# Shaping a minibinder around a phenylalanine on an MPN domain

A phenylalanine sits on one of the target's helices, with a leucine, lysines and an arginine on nearby turns and hydrophobic loop residues alongside. The target is an MPN domain-containing protein from an unclassified Candidatus Omnitrophota bacterium, and the starting design was a 63-residue minibinder that laid its strands across this surface.

Target sequence: MITQIIIPNEIQEKIIAHCLKNYPKEACGILAGKGGQAEIIYPLINISENPELCYLIDAKEQLKVFKEIRAKSLEITAIYHSHTHTEAYPSAKDLELAFYPDSFYVIVTLADKNKPKIRAFKIIEGKIKELNIKEKETNG

Starting binder: MEKRFLAFYIKKNSKEFKIYPISEKEAEELVKAQPNVTYEEEDGGEDYYFEDGDYDVYILELR

Here is the predicted structure of the unmutated complex.
Amino acid sequence: MITQIIIPNEIQEKIIAHCLKNYPKEACGILAGKGGQAEIIYPLINISENPELCYLIDAKEQLKVFKEIRAKSLEITAIYHSHTHTEAYPSAKDLELAFYPDSFYVIVTLADKNKPKIRAFKIIEGKIKELNIKEKETNG
Amino acid sequence: MEKRFLAFYIKKNSKEFKIYPISEKEAEELVKAQPNVTYEEEDGGEDYYFEDGDYDVYILELR
Repeated sequence: MITQIIIPNEIQEKIIAHCLKNYPKEACGILAGKGGQAEIIYPLINISENPELCYLIDAKEQLKVFKEIRAKSLEITAIYHSHTHTEAYPSAKDLELAFYPDSFYVIVTLADKNKPKIRAFKIIEGKIKELNIKEKETNG
Repeated sequence: MEKRFLAFYIKKNSKEFKIYPISEKEAEELVKAQPNVTYEEEDGGEDYYFEDGDYDVYILELR
């Protein structure tokens, strides 16, 4: 069964812009919305000790963002980050950081900065399933 | 509204943390086991805070 995530084009552009601005450091952040559709982007600071190779979002910042999302009656849709040298696919480290089992994971690769690529995944018990990214719901 | 919680275990003086999605029953059990719990109702959610050894523990109700 094919699973999808809806990320409007304007939000996809903001994700990529944030990732490019932070290059060669990995960028990261949170998407919020409803029903698998992203509505708001929260760009966040990468506090990893090795920010060109890893990302880490401060736990207190995650608490703050979660409360903001809840106050808007929204849910976390996805956690996003960039890879500056490798493809857009979850690494072993990314699997360790997948704390939100109901959330999707969006990865941007900047291995070719002129051609950023964005992919989305669902991670359940260490199993990775790629999702189709849609700009909007399609008429059936 | 589904009553689910997130438990944030944030290690003091460290960048280490863990986040666990937990059930309402699991949240009740964790809170019941603690002698000093701070409770807040905020934005329609029940939030708890307590210290557990080296950790600050935040239990936040999902939407």

All structures and binding effects here were computed, and none has been checked by experiment. Each step was made on the best design so far and compared with it. Mutated residues always belong to the binder, and the residues they touch belong to the target.

## Strands 2 and 4: the hydrophobic patch and Arg70

Step 1 changed Phe17 to Ile on strand 2, where the ring had packed against the target's Leu56, Ala59 and Phe99. The design ranked lower, and Phe17 stayed. Isoleucine touched Ala59 and Gln62 but reached neither Leu56 nor Phe99, and binder Lys15 lost its hydrogen bond to the backbone of target Ile47. The shorter, branched side chain probably could not span the patch.

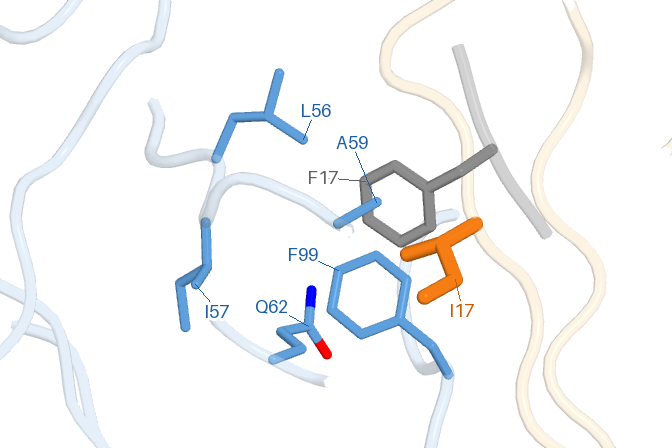
Phe17 to Ile near target Leu56, Ala59 and Phe99, with the old side chain gray, the new one orange and target residues blue. Each close-up shows one of several predicted models, with close polar atoms joined by dashes; only those that persist from model to model count as bonds in the text.

In step 2, Gly45 to Tyr altered a strand 4 residue that had only grazed the target's Arg70. This was predicted to boost binding, and it became the best design so far. The tyrosine packed against Arg70, although binder Asp43 let go of target Ala71. An aromatic ring offers arginine a broad, flat surface that glycine lacks, which likely explained the gain.

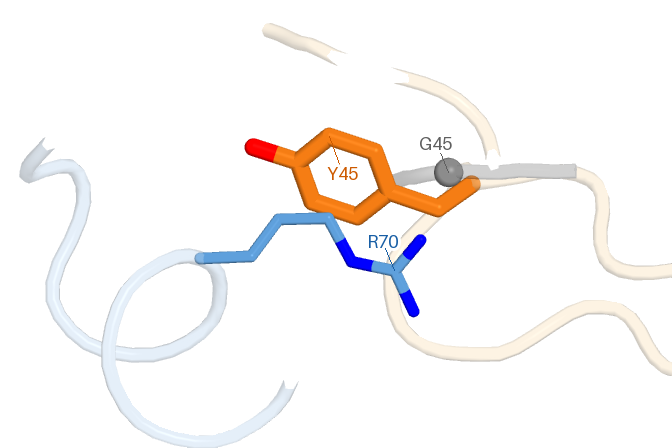
Gly45 to Tyr beside target Arg70.

Nearby, Asp47 formed a salt bridge with Arg70, and step 3 changed Asp47 to Gln. The mutation was computed to be unfavorable and was dropped. Glutamine still hydrogen-bonded to Arg70, but a neutral amide was presumably a poorer partner for it than a carboxylate. A new salt bridge from binder Glu42 to target Lys67 did not make up the difference.

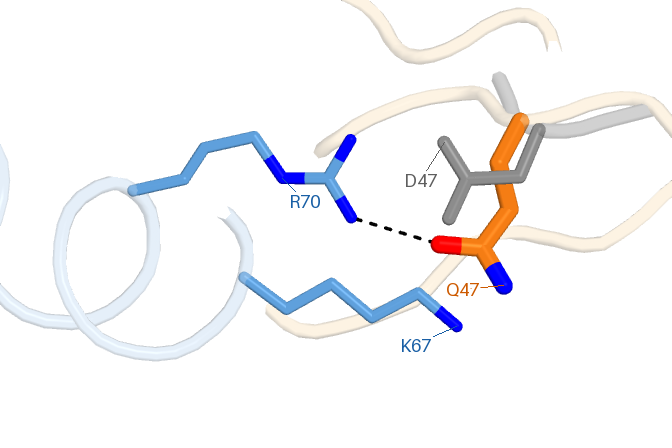
Asp47 to Gln near target Lys67 and Arg70.

Step 4 tried Lys18 to Val, at a strand 2 position with no lasting target contact. The ranking hardly moved, so Lys18 remained. Valine made no lasting contact either, which probably explained the indifference.

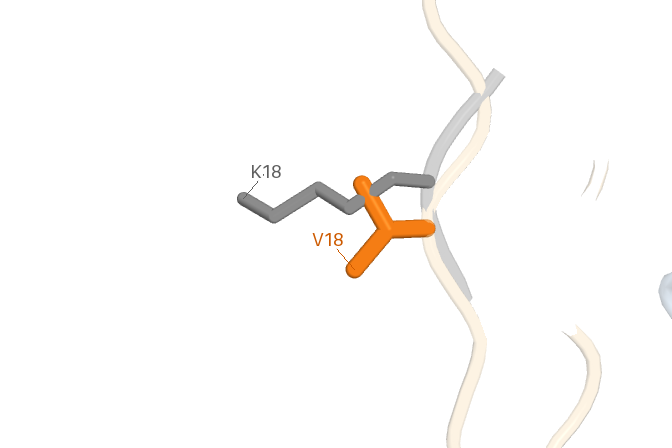
Lys18 to Val, with no target residue close enough to be drawn.

Step 5 was Phe17 to Tyr, again replacing the ring that lay on Leu56, Ala59 and Phe99. By the model, the design was about as likely to bind as before, and the mutation was not adopted. Tyrosine kept that packing, added Ile57, and hydrogen-bonded to Gln62 and the Ile57 backbone. Those bonds may only have repaid the cost of taking a hydroxyl out of water.

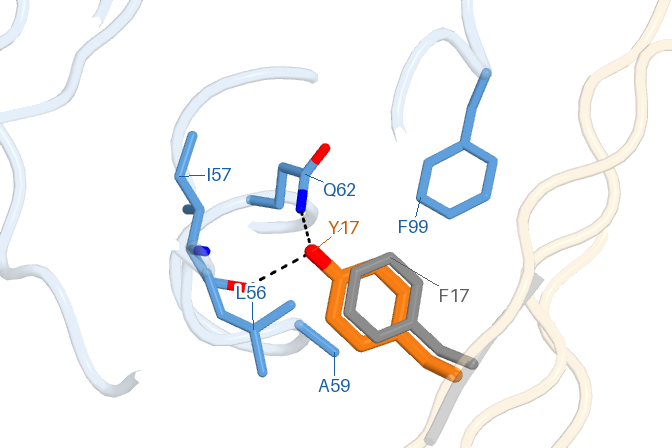
Phe17 to Tyr among target Leu56, Ile57, Ala59, Gln62 and Phe99.

The same ring was replaced in step 6, with Phe17 to Leu. This was predicted to diminish binding sharply and was discarded. Like isoleucine, leucine touched only Ala59 and Gln62, and the hydrogen bond from binder Lys15 disappeared, although binder Glu42 and Asp47 gained salt bridges to Lys67. The patch seemed to need the reach of an aromatic ring as well as its hydrophobicity.

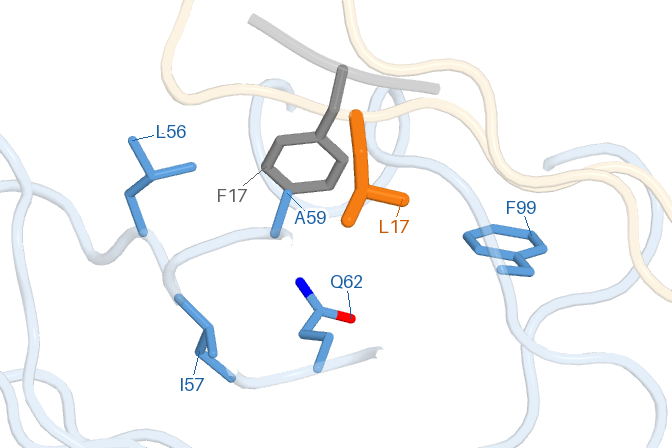
Phe17 to Leu near target Leu56, Ala59, Gln62 and Phe99.

## The helix face around Phe66 and its flanks

Step 7 made Leu60 to Ala on strand 5, where leucine had packed against the target's Leu63, Phe66 and Lys67. The design ranked higher and took over as the best design so far. Alanine touched only Phe66, while binder Glu42 and Asp47 formed salt bridges with Lys67. Trimming the side chain may have relieved crowding against the helix and made it easier for Lys67 to meet those acids.

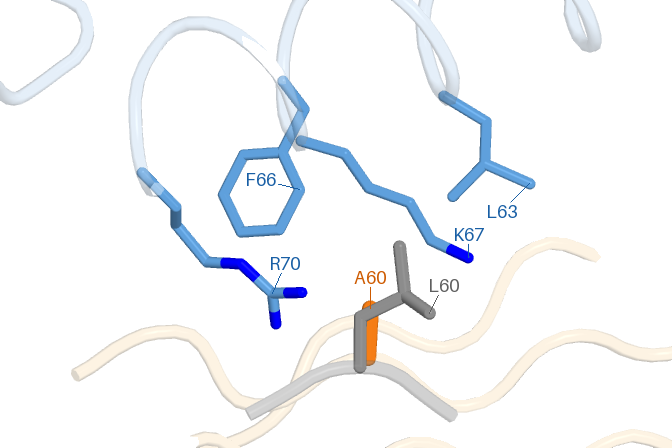
Leu60 to Ala facing target Leu63, Phe66, Lys67 and Arg70.

Step 8 combined Phe17 to Val, Glu42 to Pro and Asp43 to Leu. The old residues had contacted the Leu56 patch, Lys67 and Ala71, respectively. Together the mutations were expected to hurt badly, and none was kept. Val17 reached only Ala59, Pro42 made no lasting contact, and Leu43 touched target Lys60. Binder Tyr45 also moved from Arg70 to Lys67, and Ala60 left Phe66. Losing the ring fitted the earlier results, but the blame could not be pinned on one mutation.

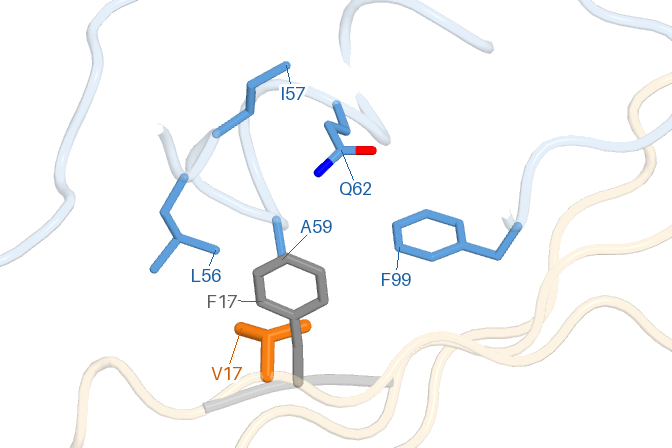
Phe17 to Val near target Leu56, Ala59 and Phe99.

At the binder's C-terminus, Arg63 made a salt bridge with target Glu75, and step 9 changed Arg63 to Asn. The computed effect was neutral, so arginine stayed. Asparagine packed against Arg70 and hydrogen-bonded to the Leu74 backbone, apparently an even trade for an ion pair at the rim.

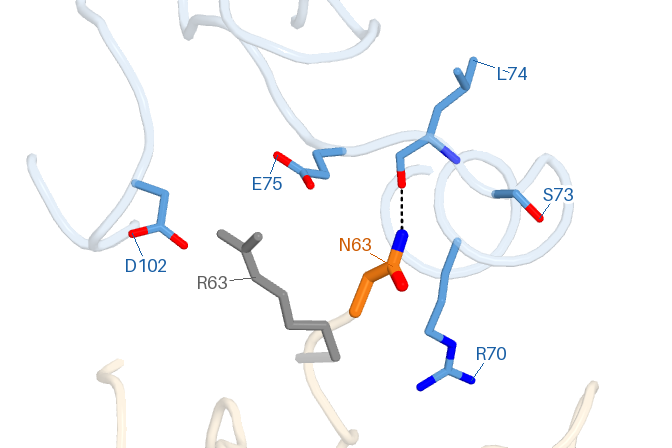
Arg63 to Asn near target Arg70, Leu74 and Glu75.

Step 10 brought together Phe8 to Val, Tyr45 to Trp and Tyr58 to Asp. Phe8 had rested on the target's Gln62 and Leu63, Tyr45 on Arg70, and Tyr58 on Lys60 and Leu63. The design was far less likely to bind, by the model, and was set aside. It had no reliable docked arrangement from which to read new contacts. Removing both rings from Leu63 was a plausible cause, though the mutations were not tested separately.

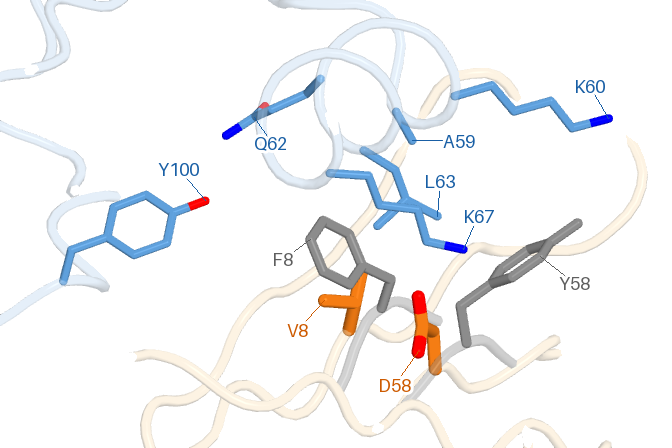
Phe8 to Val and Tyr58 to Asp near target Lys60, Gln62 and Leu63.

In step 11, Glu61 to Gln changed a strand 5 residue whose backbone hydrogen-bonded to Arg70. The design ranked about level, and Glu61 was retained. Glutamine made the same bond, as one would expect of a contact that did not use the side chain.

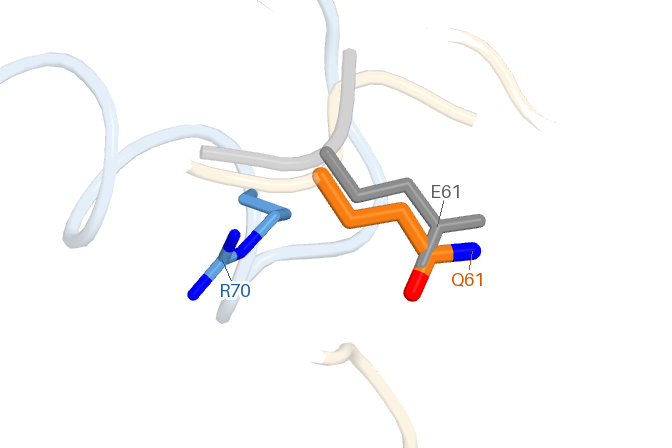
Glu61 to Gln beside target Arg70.

Step 12 changed Ala60 to Glu, replacing the small side chain that sat against Phe66. This was computed to be strongly unfavorable, and alanine stayed. Glutamate packed on Leu63 and Phe66 and formed salt bridges with Lys67 and Arg70, but binder Glu42 and Asp47 lost their hold on Lys67. It probably competed with those acids while pushing charge and bulk into a tight, hydrophobic spot.

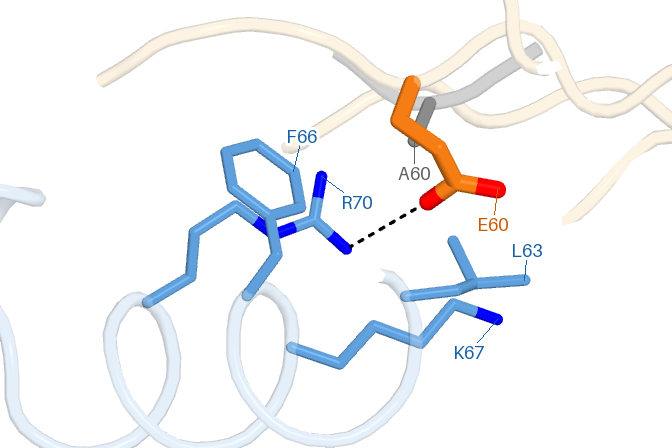
Ala60 to Glu among target Leu63, Phe66, Lys67 and Arg70.

## Around Ala59 and Lys60, and out to the rim

Step 13 joined Ile10 to Phe, Pro21 to Asp and Arg63 to Tyr. Ile10 had packed on the target's Ala59 and Lys60, Pro21 on Pro101, and Arg63 had paired with Glu75. The combination ranked lower and was not carried forward. Phe10 added contact with Leu63, Asp21 stayed on Pro101 but came close to the like charge of Asp102, and Tyr63 found no regular partner. Binder Lys15 also lost target Ile47, and binder Asp47 lost Lys67. Charge repulsion or the larger ring could have contributed, but neither was isolated.

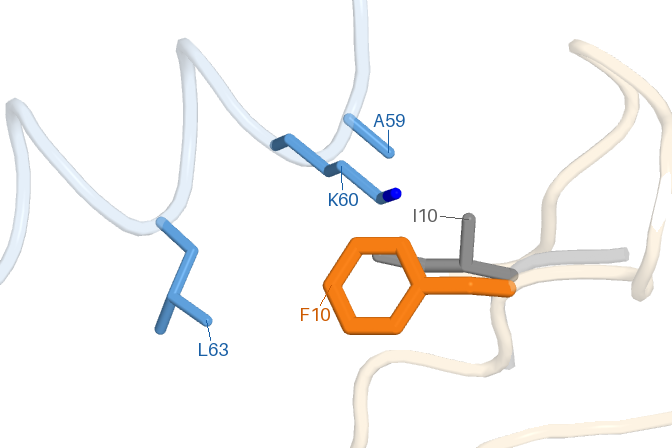
Ile10 to Phe near target Ala59, Lys60 and Leu63.

Tyr58 to His, in step 14, swapped the strand 5 ring that packed on the target's Lys60 and Leu63. Predicted binding was essentially unchanged, and tyrosine remained. Histidine touched only Leu63, suggesting that a smaller ring could serve and that the Lys60 contact was dispensable.

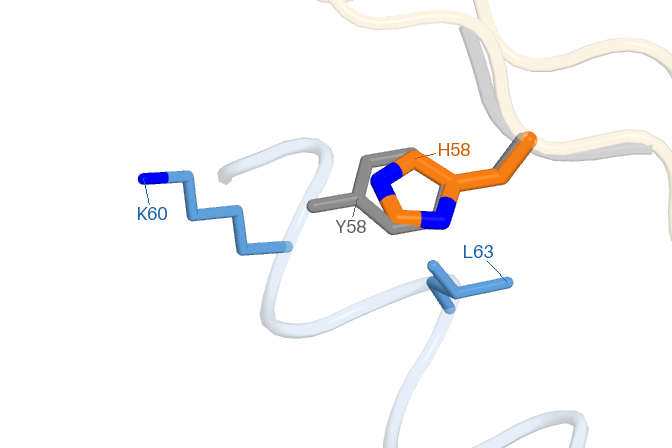
Tyr58 to His beside target Lys60 and Leu63.

Step 15 made Asp47 to Pro, at a position that by then formed salt bridges with both Lys67 and Arg70. The design ranked far lower, so Asp47 stayed. Proline had no lasting target contact, and farther away binder Lys15 lost target Ile47 and Phe17 lost Phe99. Besides removing the charge, proline may have distorted strand 4, since it has no backbone NH for sheet pairing.

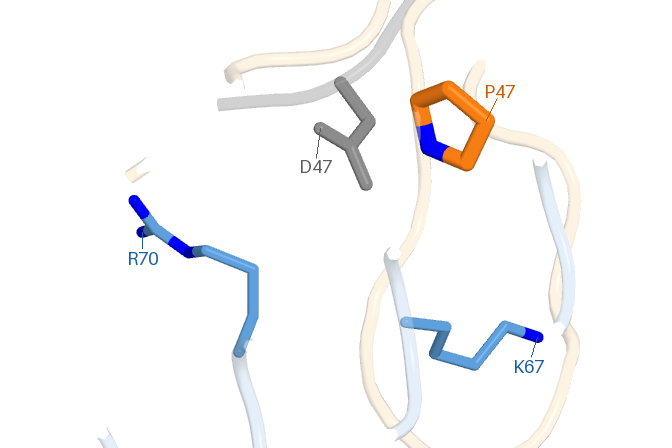
Asp47 to Pro near target Lys67 and Arg70.

For step 16, Ile10 to Gln replaced the strand 1 side chain that lay against the target's Ala59 and Lys60. It was expected to hurt a great deal and was dropped. Glutamine only brushed Ala59. A flexible, polar side chain was probably a poor cover for that small hydrophobic surface.

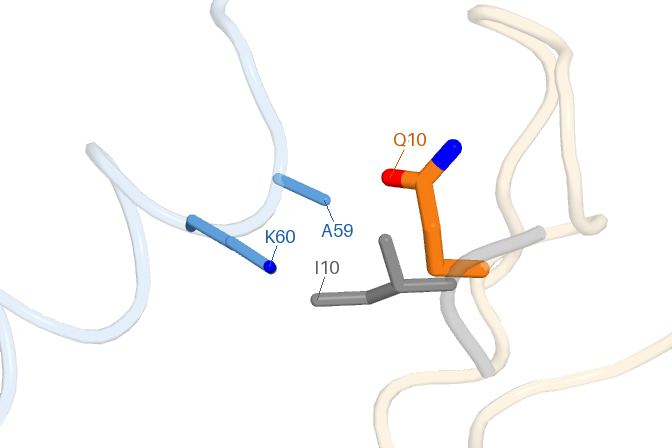
Ile10 to Gln near target Ala59 and Lys60.

Step 17 combined Phe17 to Tyr, Tyr20 to Glu and Arg63 to Asn. Phe17 had packed on Leu56, Ala59 and Phe99, Tyr20 had no regular target contact, and Arg63 had paired with Glu75. The set was predicted to boost binding, and all three mutations entered the best design so far. Tyr17 again added packing on Ile57 and hydrogen bonds to its backbone and to Gln62, while Asn63 bonded to the Leu74 backbone. Glu20 made no lasting contact. Tyr17 and Asn63 had each been neutral alone, and Glu20 was never tried alone, so the contacts did not reveal the source of the gain.

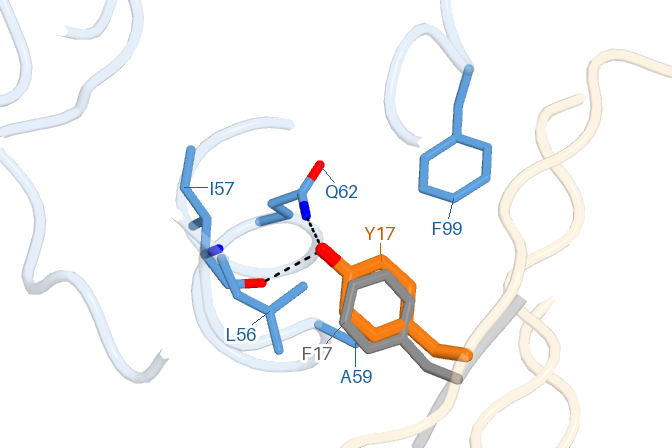
Phe17 to Tyr among target Leu56, Ile57, Ala59, Gln62 and Phe99.

Step 18 tried Ile10 to Val, shortening the side chain on the target's Ala59 and Lys60. The design was neither more nor less likely to bind, by the model, and isoleucine stayed. Valine lost Lys60 but still packed on Ala59. Taken with the glutamine result, this suggested that hydrophobic cover for Ala59 mattered most.

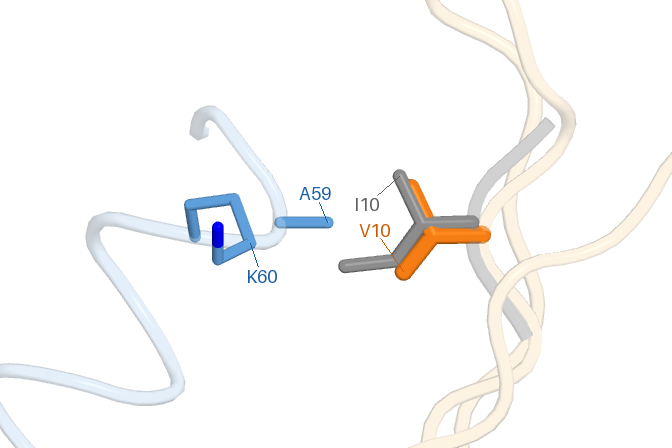
Ile10 to Val beside target Ala59 and Lys60.

Step 19 changed Tyr58 to Leu, where tyrosine had packed on the target's Lys60 and Leu63 and hydrogen-bonded to Lys60. The mutation was computed to be unfavorable and was not kept. Leucine touched only Leu63, while binder Ile10 lost Lys60 and Phe8 shifted from Gln62 to Phe66. Histidine had also given up Lys60 without penalty in an earlier design, so a flat, partly polar ring may have been what suited this position.

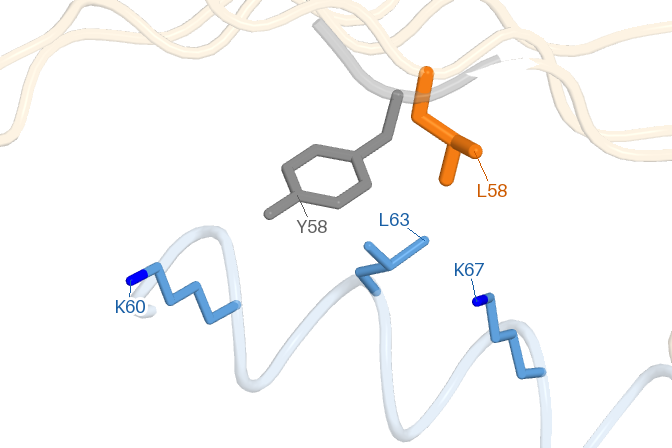
Tyr58 to Leu near target Lys60, Leu63 and Lys67.

## The whole interface

The best design overall came from step 17 and carried Phe17 to Tyr, Tyr20 to Glu, Gly45 to Tyr, Leu60 to Ala and Arg63 to Asn. It ranked far higher than the start, and its interface was predicted with confidence.

Final binder: MEKRFLAFYIKKNSKEYKIEPISEKEAEELVKAQPNVTYEEEDGYEDYYFEDGDYDVYIAELN

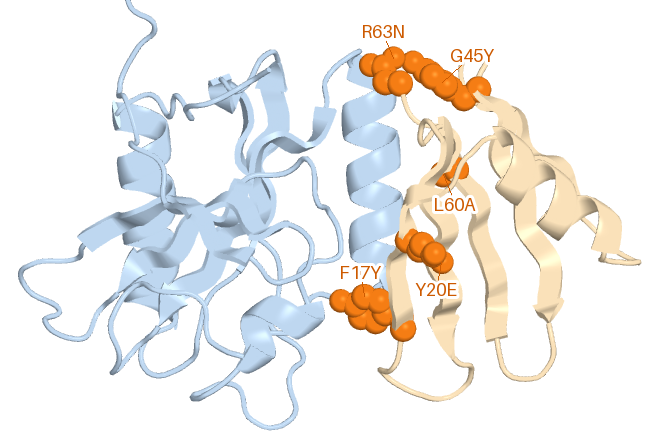
The final complex, with the target pale blue, the binder pale orange and the side chains that differ from the start as orange spheres.

On the hydrophobic side of the site, the predictions favored Phe or Tyr at binder position 17 to span the target's Leu56, Ala59 and Phe99, and Ile or Val at position 10 to cover Ala59. Against target Leu63, they favored Tyr or His at position 58, alongside binder Phe8, which was never mutated alone. Facing target Phe66, a small alanine did best at position 60.

For the target's Lys67 and Arg70, the predictions favored an acid at binder position 47 and a tyrosine at 45, with binder Glu40 and Glu42 supplying further salt bridges in the final model. Positions 18, 61 and 63 tolerated the single mutations tried. The predictions argued against aliphatic residues at 17, glutamine at 10, leucine at 58, a neutral amide or proline at 47, and a larger side chain at 60, even one that made salt bridges of its own.